Side-chain choices in a minibinder for an ApeI dehydratase-like protein

A glycine at the start of a helix is the most distinctive residue of this site: lacking a side chain, it leaves its backbone open to a partner. Around it lie mostly nonpolar residues, along with a histidine and some acidic side chains. The target is an ApeI dehydratase-like domain-containing protein from Gammaproteobacteria, and the design is a minibinder of 92 residues. All structures and binding effects here are computed, not measured.

Target sequence: MTKLIKTQPQLLKCEQTEQGYQLSLFVPKDLDYFNGHFKDGPILAGVVQLDWAIAAICKQYNIQFAVKNVEVLKFQVVITPGLTMVLAIEQKALNKYVFSYRSAKGQHASGRIVFESVA

Starting binder sequence: MTRLDRNAALIVRNLGNDEQFSLPLPKSKGGKPYFVAPKRVANKGDDSKGYYIITVFLQDKKGNEEYLEKKRFDTEDEAVDEFIKKVRELLQ

A model of the two together, with the target as the first chain:
């Protein structure tokens, strides 16, 4: 497998809300996840969408525990290169967080992440 | 095992009875993106006895699905391995 170097969205803005955080993200057209797919109209893989959500939750909530479960995953409107979208994250319980991706094109993805609670 | 492989494994290992997730992937054929969908099929009356189906399909802009591959696995570990393999193949 070729080493992946360009793998992250561009964070445009992070806003704290009453429920949690809303991160405005830009999807760069030159991500390594799109290599080899450009002429076919590439889309962002669901596992990458999940990866970005987990990373954002861990960063904003300073989580040091591993992911135990993923639940209620939905992938709806595809995410394409050049899209600007909002990743919303919210704590629902001590070890449970929800995320959703949304843009002017609609709802892209959502799910619930459950973390290990004890070392 | 990469972080993406661990995420793929988590998707399969946490499927509920008769639950399916359809995972979009960047590869396309004829302008239709690929999806890989793991599903857990529970045996009637015994949640500990079931099997998994891994489906690969294309979806057009109208939502019509063209199934390309459907494989049955009797164990979670086999399903995890196949799902990771398909995700890797279709990420290229």
């Amino acid at each position: 497998m070729t080493k992946l170097i360009k793998t992250q969205p561009q964070l445009l803005k992070c806003e704290q809300t009453e429920q949690g955080y809303q991160l405005s993200l830009f999807v760069p057209k030159d991500l390594d996840y799109f290599n080899g797919h450009f002429k076919d109209g590439p889309i962002l893989a669901g596992v990458v969408q999940l990866d970005w959500a987990i990373a954002a939750i861990c960063k904003q909530y300073n989580i040091q525990f591993a992911v135990k479960n993923v639940e209620v995953l939905k992938f709806q409107v595809v995410i394409t290169p050049g899209l600007t979208m909002v990743l919303a994250i919210e704590q629902k319980a001590l070890n449970k967080y929800v995320f959703s991706y949304r843009s002017a094109k609609g709802q892209h993805a959502s799910g619930r992440i459950v973390f290990e609670s004890v070392a | 095992m990469t972080r993406l492989d661990r995420n793929a494994a988590l998707i399969v290992r946490n499927l509920g009875n008769d639950e399916q997730f359809s995972l979009p992937l960047p590869k396309s054929k004829g302008g239709k993106p690929y999806f890989v969908a793991p599903k857990r099929v529970a045996n009637k009356g015994d949640d500990s006895k079931g099997y998994y189906i891994i489906t690969v399909f294309l979806q057009d802009k109208k939502g019509n699905e063209e199934y390309l591959e459907k494989k049955r696995f009797d164990t979670e570990d086999e399903a995890v391995d196949e799902f990771i393999k398909k995700v890797r193949e279709l990420l290229q």

Each step mutates the baseline, meaning the best design so far, and is compared with it.

What happens with Leu25→Met, in a binder loop? The mutation is predicted to be neutral. Leucine only grazes target Ile43 and Ala45, and the more flexible methionine does the same, so one nonpolar side chain replaces another at the margin of the interface. The baseline keeps Leu25.

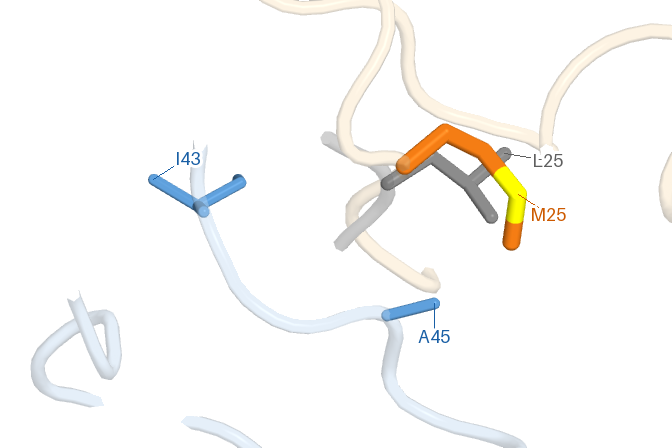
Binder Leu25→Met beside target Ile43 and Ala45, with the old side chain in gray, the new one in orange and target residues in blue. Dashes in these pictures mark polar contacts in a single prediction; only those that persist from model to model count as bonds in the text.

How does Leu91→Met fare in the binder's second helix? It is expected to enhance affinity greatly, and it joins the baseline. Leucine hardly reaches target Tyr33, His37 and Ala45. Methionine settles against target Tyr33, Ala45 and Val47, while its backbone forms a hydrogen bond with His37. In this design, the longer, unbranched side chain may bend more easily into that largely nonpolar patch.

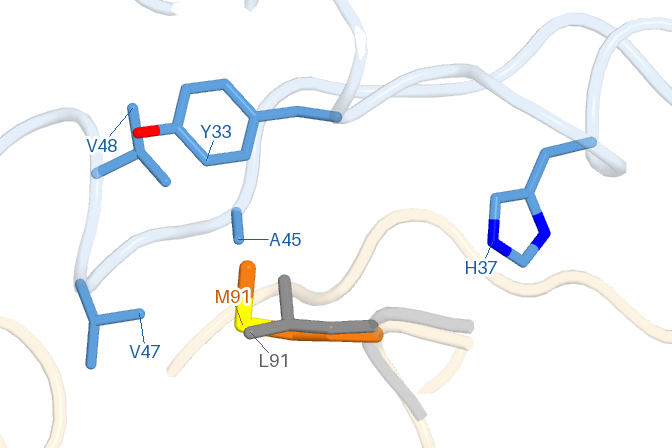
Binder Leu91→Met with target Tyr33, His37, Ala45, Val47 and Val48.

What does Leu23→Tyr do in the binder's first strand? By the model, this variant is far less likely to bind, so Leu23 stays. Leucine lies against target Gly46, Val47 and Phe75, covering the glycine and its nonpolar neighbors. The tyrosine variant cannot be placed reliably on the target, so its contacts are unknown. A rigid ring with a polar tip may be too bulky for this spot.

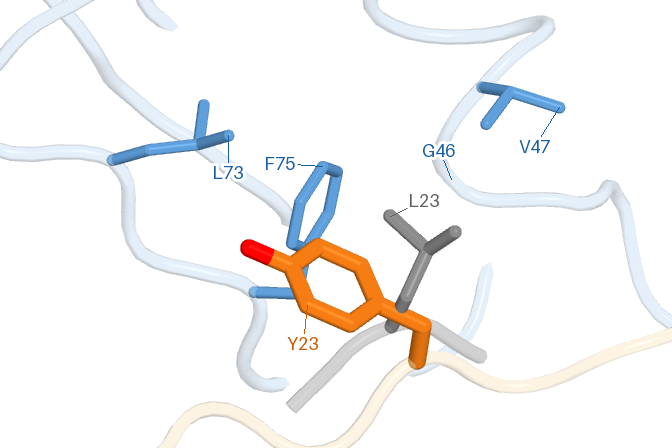
Binder Leu23→Tyr with target Gly46, Val47, Leu73 and Phe75.

What comes of Leu4→Trp, in the binder's first helix? The result is expected to be a much weaker binder and is set aside. Leu4 rests on Val47, Val48 and Asp51 of the target helix. With tryptophan there is no trustworthy bound structure to inspect, but one plausible reading is that its broad ring system cannot fit where the helices meet.

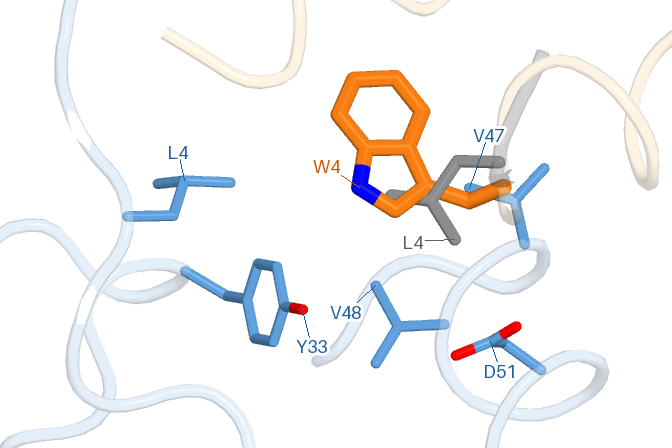
Binder Leu4→Trp with the target's own Leu4, Tyr33, Val47, Val48 and Asp51.

And Met91→Phe, back in the binder's second helix? This is predicted to be deleterious, and methionine remains. Phenylalanine preserves the contacts with target Tyr33, Ala45 and Val47 and the backbone hydrogen bond to His37, and it also reaches Val48. The contacts alone do not explain the loss. The stiff ring may fit less comfortably, a reminder that touching more of the target need not help.

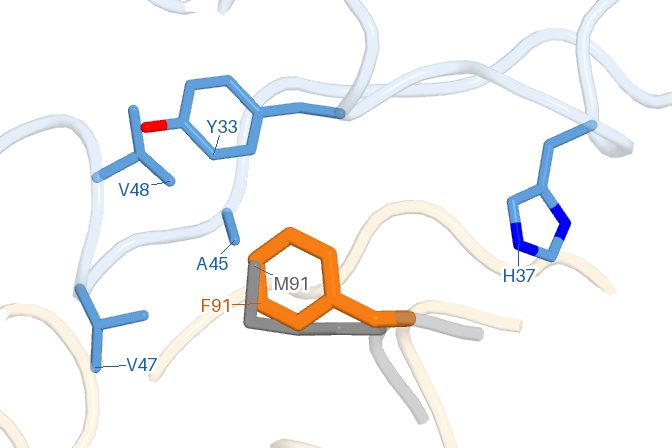
Binder Met91→Phe with target Tyr33, His37, Ala45, Val47 and Val48.

What if the binder's first strand takes Phe21→Tyr and Leu23→Lys together? The pair is expected to reduce affinity sharply, and neither mutation is kept. In the baseline, Phe21 leans on target Leu73, while Leu23 covers target Gly46, Val47 and Phe75. The variant has no dependable placement. Burying a hydroxyl and a charge against nonpolar surface is probably costly, although this step cannot divide the blame between them.

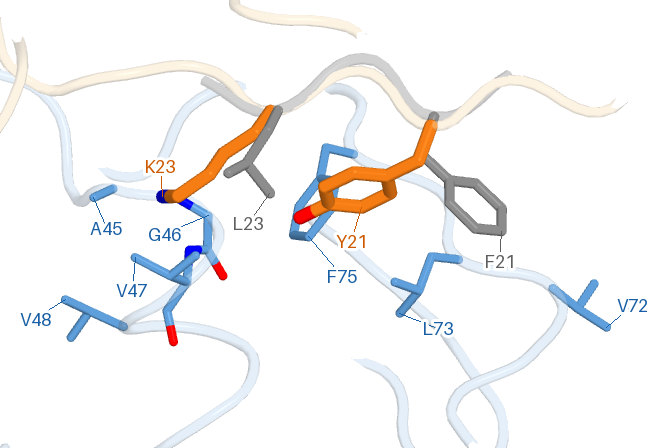
Binder Phe21→Tyr and Leu23→Lys, laid onto the earlier design's pose, with target Gly46, Val47, Leu73 and Phe75 among the residues drawn.

How does Arg3→Tyr play out in the binder's first helix? It is predicted to be strongly deleterious, so the baseline retains arginine. Arg3 forms a salt bridge with target Asp51. Tyrosine still touches that aspartate and makes a hydrogen bond to target Tyr33, but it has no positive charge to offer. Nearby, binder Asn7 gains a hydrogen bond to the backbone of target Val47, and binder Leu4 loses contact with Asp51. The new bonds apparently fail to make up for the lost charge pair and packing.

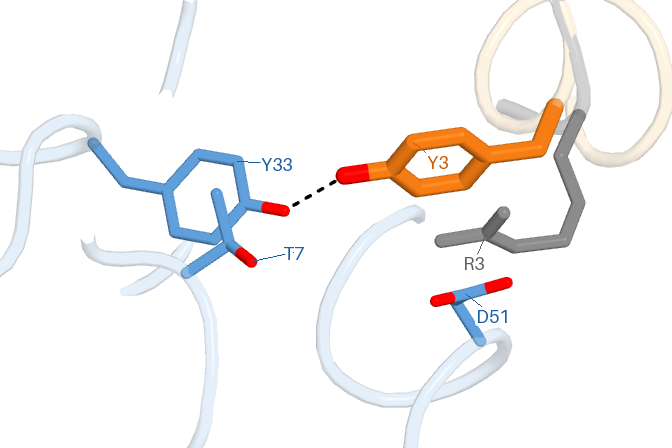
Binder Arg3→Tyr with target Thr7, Tyr33 and Asp51.

What follows from Asn14→Ser, farther along the same helix? This variant is expected to be a much stronger binder and becomes the baseline. Asparagine rests against target Asn69, whereas serine contacts target Val70 and forms a hydrogen bond with its backbone. Binder Leu10 also picks up a contact with Asn69. The short side chain seems to put its hydroxyl at a good distance from the target strand, whose backbone offers a polar partner even at a nonpolar residue.

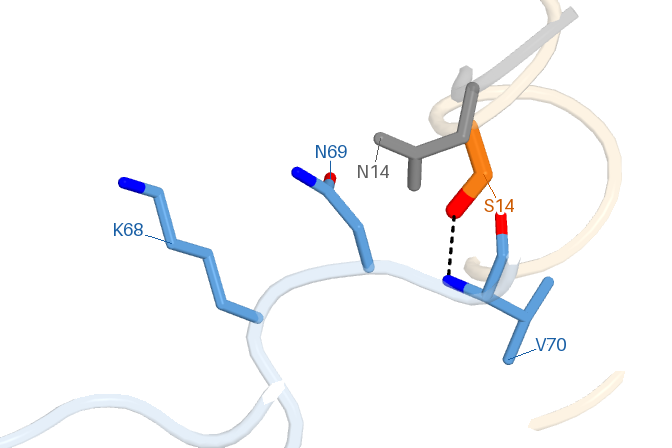
Binder Asn14→Ser with target Lys68, Asn69 and Val70.

What about Phe21→Val with Pro33→Trp, in the binder's first and second strands? Together they are expected to enhance affinity, and both are carried forward. Valine keeps phenylalanine's contact with target Leu73 and adds Phe75. Proline touches only target Ile43, while tryptophan spans Ile43 and Val78 and forms a hydrogen bond with the backbone of target Gly41. Binder Ser28 gains a hydrogen bond to target Asp40, and binder Leu10 lets go of target Asn69. Valine generally suits strands, and tryptophan combines a broad face with a hydrogen-bond donor, so either could contribute.

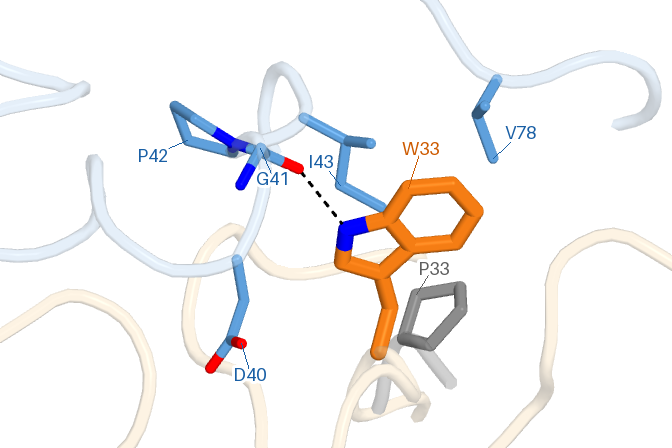
Binder Pro33→Trp with target Asp40, Gly41, Pro42, Ile43 and Val78.

What is the effect of Pro24→Trp, in the binder's first strand? The model makes this variant much less likely to bind, and proline stays. Pro24 sits against target Gly46 and Phe75, with a hydrogen bond joining its backbone to the glycine's. Tryptophan keeps that bond and spreads over target Ile43, Phe75, Gln76, Val77 and Val78. However, it no longer nestles against Gly46, and binder Trp33 loses its contact with Val78. The large ring may be trading a close fit for surface that another binder residue already uses.

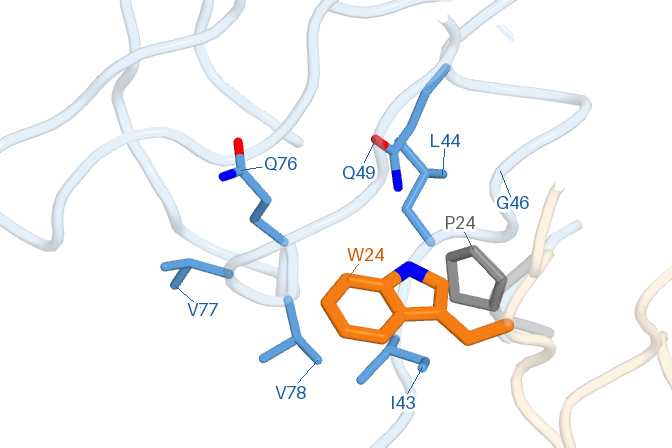
Binder Pro24→Trp with target Ile43, Leu44, Gly46, Gln49, Gln76, Val77 and Val78.

What happens when Glu19→Arg, in a binder loop, accompanies Met91→Leu in the second helix? The combination is predicted to be neutral and is not adopted. Glu19 only brushes target Val72 and Leu73, and arginine finds no lasting partner. Leu91 gives up methionine's packing against target Tyr33 and Ala45 and the backbone hydrogen bond to His37. Binder Ser14 also loses a contact it makes with target Asn69 in this baseline. Given methionine's large earlier advantage, the contacts do not explain the tie. Arginine might compensate, or position 91 might be more tolerant of leucine after the intervening mutations.

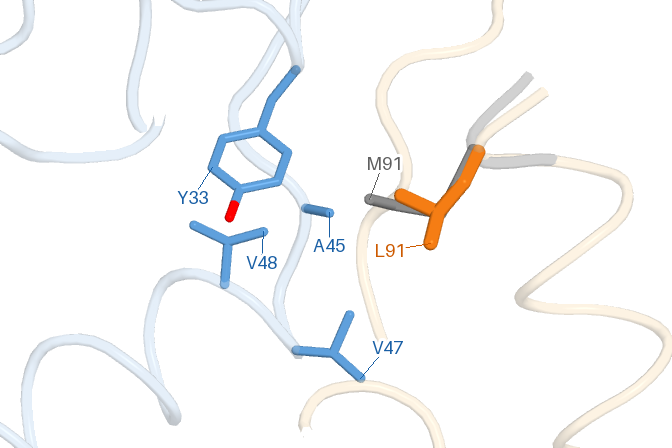
Binder Met91→Leu with target Tyr33, Ala45, Val47 and Val48.

How does Met91→Tyr compare at that helix position? It is expected to reduce affinity greatly, so Met91 remains. Tyrosine still meets target Tyr33 and Ala45, but the backbone hydrogen bond to His37 disappears. Binder Pro26 also loses contact with His37, and the hydrogen bonds from binder Ser28 to target Asp40 and from binder Trp33 to target Gly41 are gone. A rigid ring lengthened by a hydroxyl may disturb the binder's seating along this whole target loop.

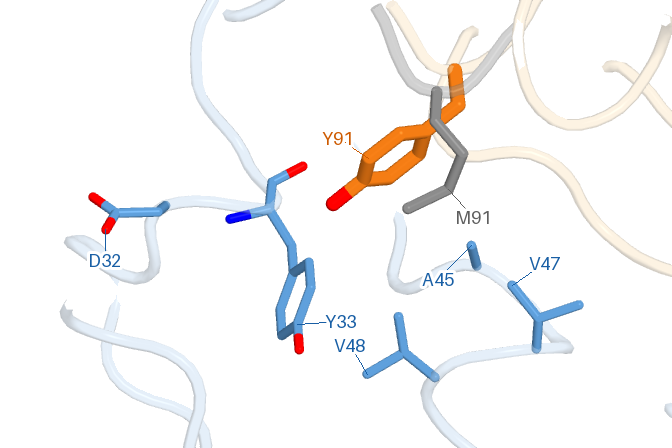
Binder Met91→Tyr with target Asp32, Tyr33, Ala45, Val47 and Val48.

What does Gly31→Phe do in a binder loop? Predicted affinity is essentially unchanged, and the baseline keeps glycine. Gly31 skims target Asp40, and phenylalanine makes no consistent contact with the target. The added ring presumably has no nonpolar surface within easy reach.

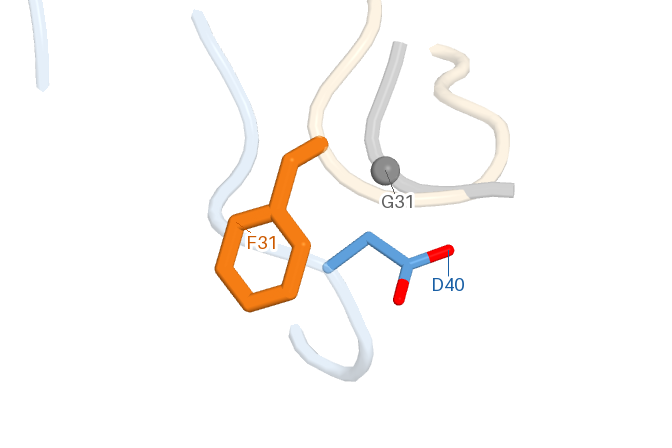
Binder Gly31→Phe with target Asp40.

And Trp33→Tyr, in the binder's second strand? By the model, the variant is about as likely to bind as the baseline, which retains tryptophan. Tyrosine holds on to target Ile43 but lacks both the Val78 contact and the hydrogen bond to the Gly41 backbone. Those extras therefore look dispensable, which cautions against crediting them with the earlier gain from Phe21→Val and Pro33→Trp.

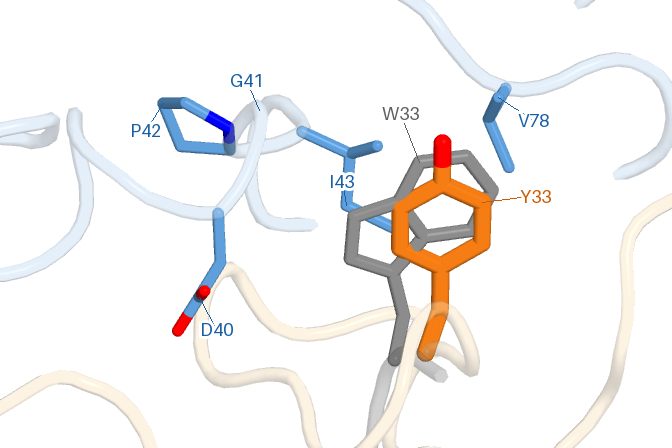
Binder Trp33→Tyr with target Asp40, Gly41, Pro42, Ile43 and Val78.

What comes of Gln20→Arg, in the loop before the binder's first strand? This mutation is predicted to be neutral and is left out. Neither glutamine nor arginine keeps up a contact with the target, so the added charge probably just faces solvent.

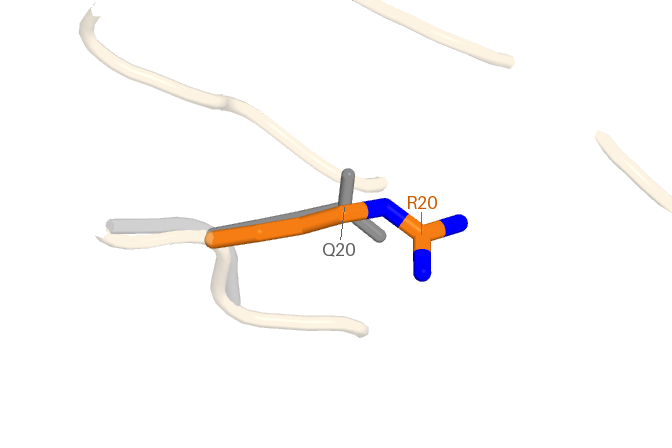
Binder Gln20→Arg, with no target residue near enough to be drawn.

How do the binder loop mutations Lys27→Gln and Lys29→Leu fare together? They are expected to leave affinity about where it is, so both lysines stay. Binder positions 26 and 27 shift their contact from target His37 to Phe38, while position 29 remains at the fringe of target Asp40. The backbone of binder Gly31 gains a hydrogen bond to Asp40, and that of binder Met91 loses its bond to His37. The loop appears to exchange one set of contacts for another of similar worth.

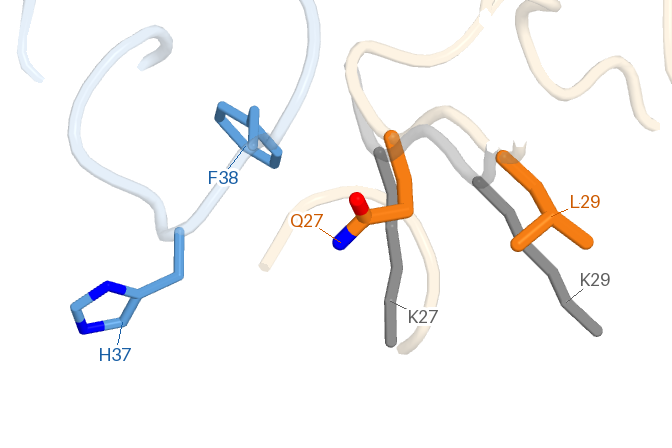
Binder Lys27→Gln and Lys29→Leu with target His37 and Phe38.

What if the binder's first helix carries both Ala8→Met and Ser14→Met? The variant is expected to be a weaker binder, and neither mutation is retained. Met8 makes firm contact with target Val47, which alanine scarcely reaches. Met14 lies across target Val70, Glu71 and Leu73, but lacks serine's Asn69 contact and its hydrogen bond to the Val70 backbone. Elsewhere, binder Met91 gains contact with target Val47, while binder Leu4 and Val21 part from target Val48 and Leu73, respectively. The lost hydrogen bond or crowding by either methionine could be responsible.

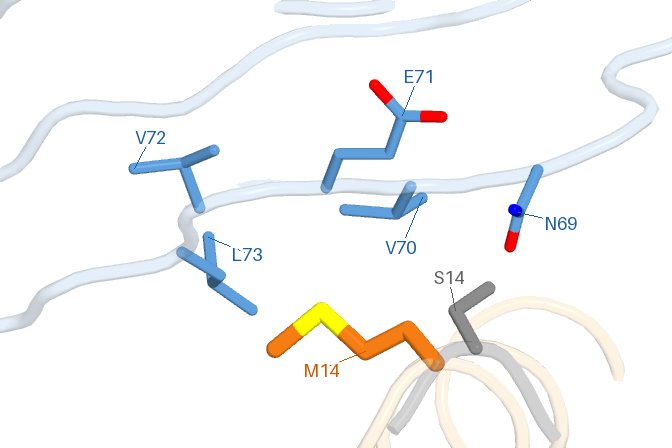
Binder Ser14→Met with target Asn69, Val70, Glu71, Val72 and Leu73.

What does reversing a binder loop charge with Lys27→Asp do? The predicted effect is neutral, and Lys27 stays. As in the glutamine-containing variant, binder positions 26 and 27 move from target His37 to Phe38. Binder Met91 loses its backbone hydrogen bond to His37 but gains contact with target Val47. The sign of the charge seems to matter little here.

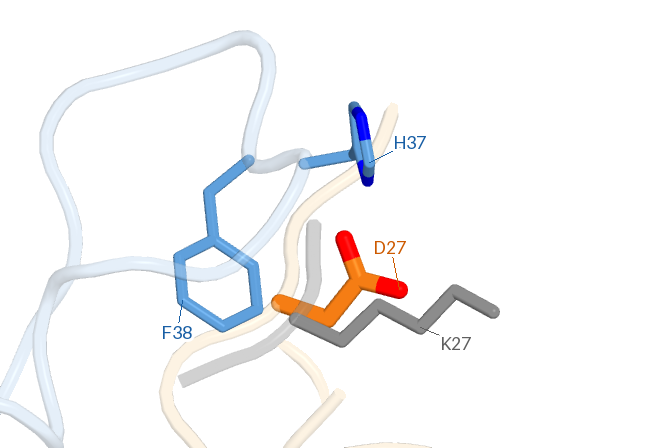
Binder Lys27→Asp with target His37 and Phe38.

What is the effect of Leu10→Pro, within the binder's first helix? It is predicted to be deleterious, and leucine is kept. Both residues touch target Val67 and Val70. With proline, binder Asn7 loses contact with target Leu50 and gains a hydrogen bond to Asp51, while binder Ser14 gains one to target Asn69. Proline lacks the backbone amide hydrogen that a helix relies on, so strain in the helix is a plausible cause.

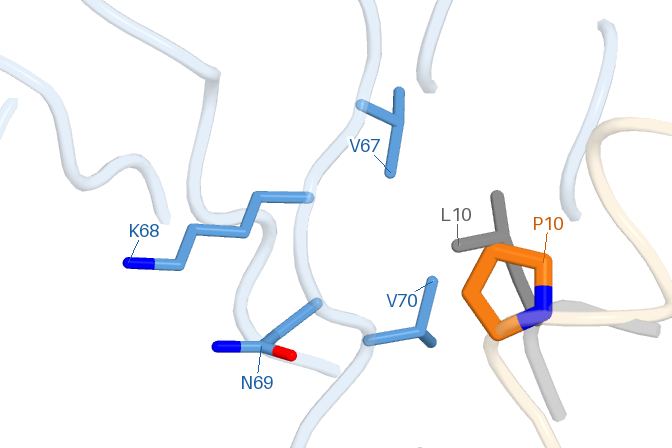
Binder Leu10→Pro with target Val67, Lys68, Asn69 and Val70.

Which design ranks highest overall? It is the one carrying Asn14→Ser, Phe21→Val, Pro33→Trp and Leu91→Met. It is expected to be a much stronger binder than the starting design, and its interface is predicted with confidence.

Final binder sequence: MTRLDRNAALIVRSLGNDEQVSLPLPKSKGGKWYFVAPKRVANKGDDSKGYYIITVFLQDKKGNEEYLEKKRFDTEDEAVDEFIKKVRELMQ

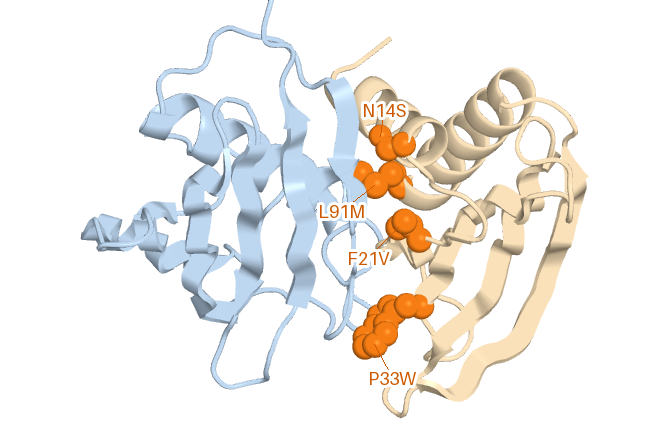
The whole final complex, with the target in pale blue, the binder in pale orange and the side chains that differ from the start as orange spheres.

What, then, does this target want from a binder? The predictions favor compact nonpolar side chains at the center: binder Leu23 and Pro24 over target Gly46 and Phe75, with a backbone hydrogen bond to the glycine, and binder Leu4 against target Val47 and Val48. Along the binder's first helix, they favor arginine at position 3 to pair with target Asp51, a helix-friendly leucine at 10, and a small serine at 14 to meet the backbone of target Val70. Binder Val21 and Trp33 are favored as a pair, with tyrosine serving about as well at 33 against target Ile43. Flexible methionine is the best-supported choice at binder position 91, beside target Tyr33 and Ala45, although leucine ties with it in a later design that also has Arg19.

The predictions argue against aromatic rings at binder positions 3, 4, 23, 24 and 91, proline at 10, added polarity at 21 and 23 together, and paired methionines at 8 and 14. Binder loop positions 20, 25, 27, 29 and 31 tolerate the substitutions tried, with no predicted gain. Across the site, the model favors a close fit and well-placed polar partners over side chains that simply touch more of the target.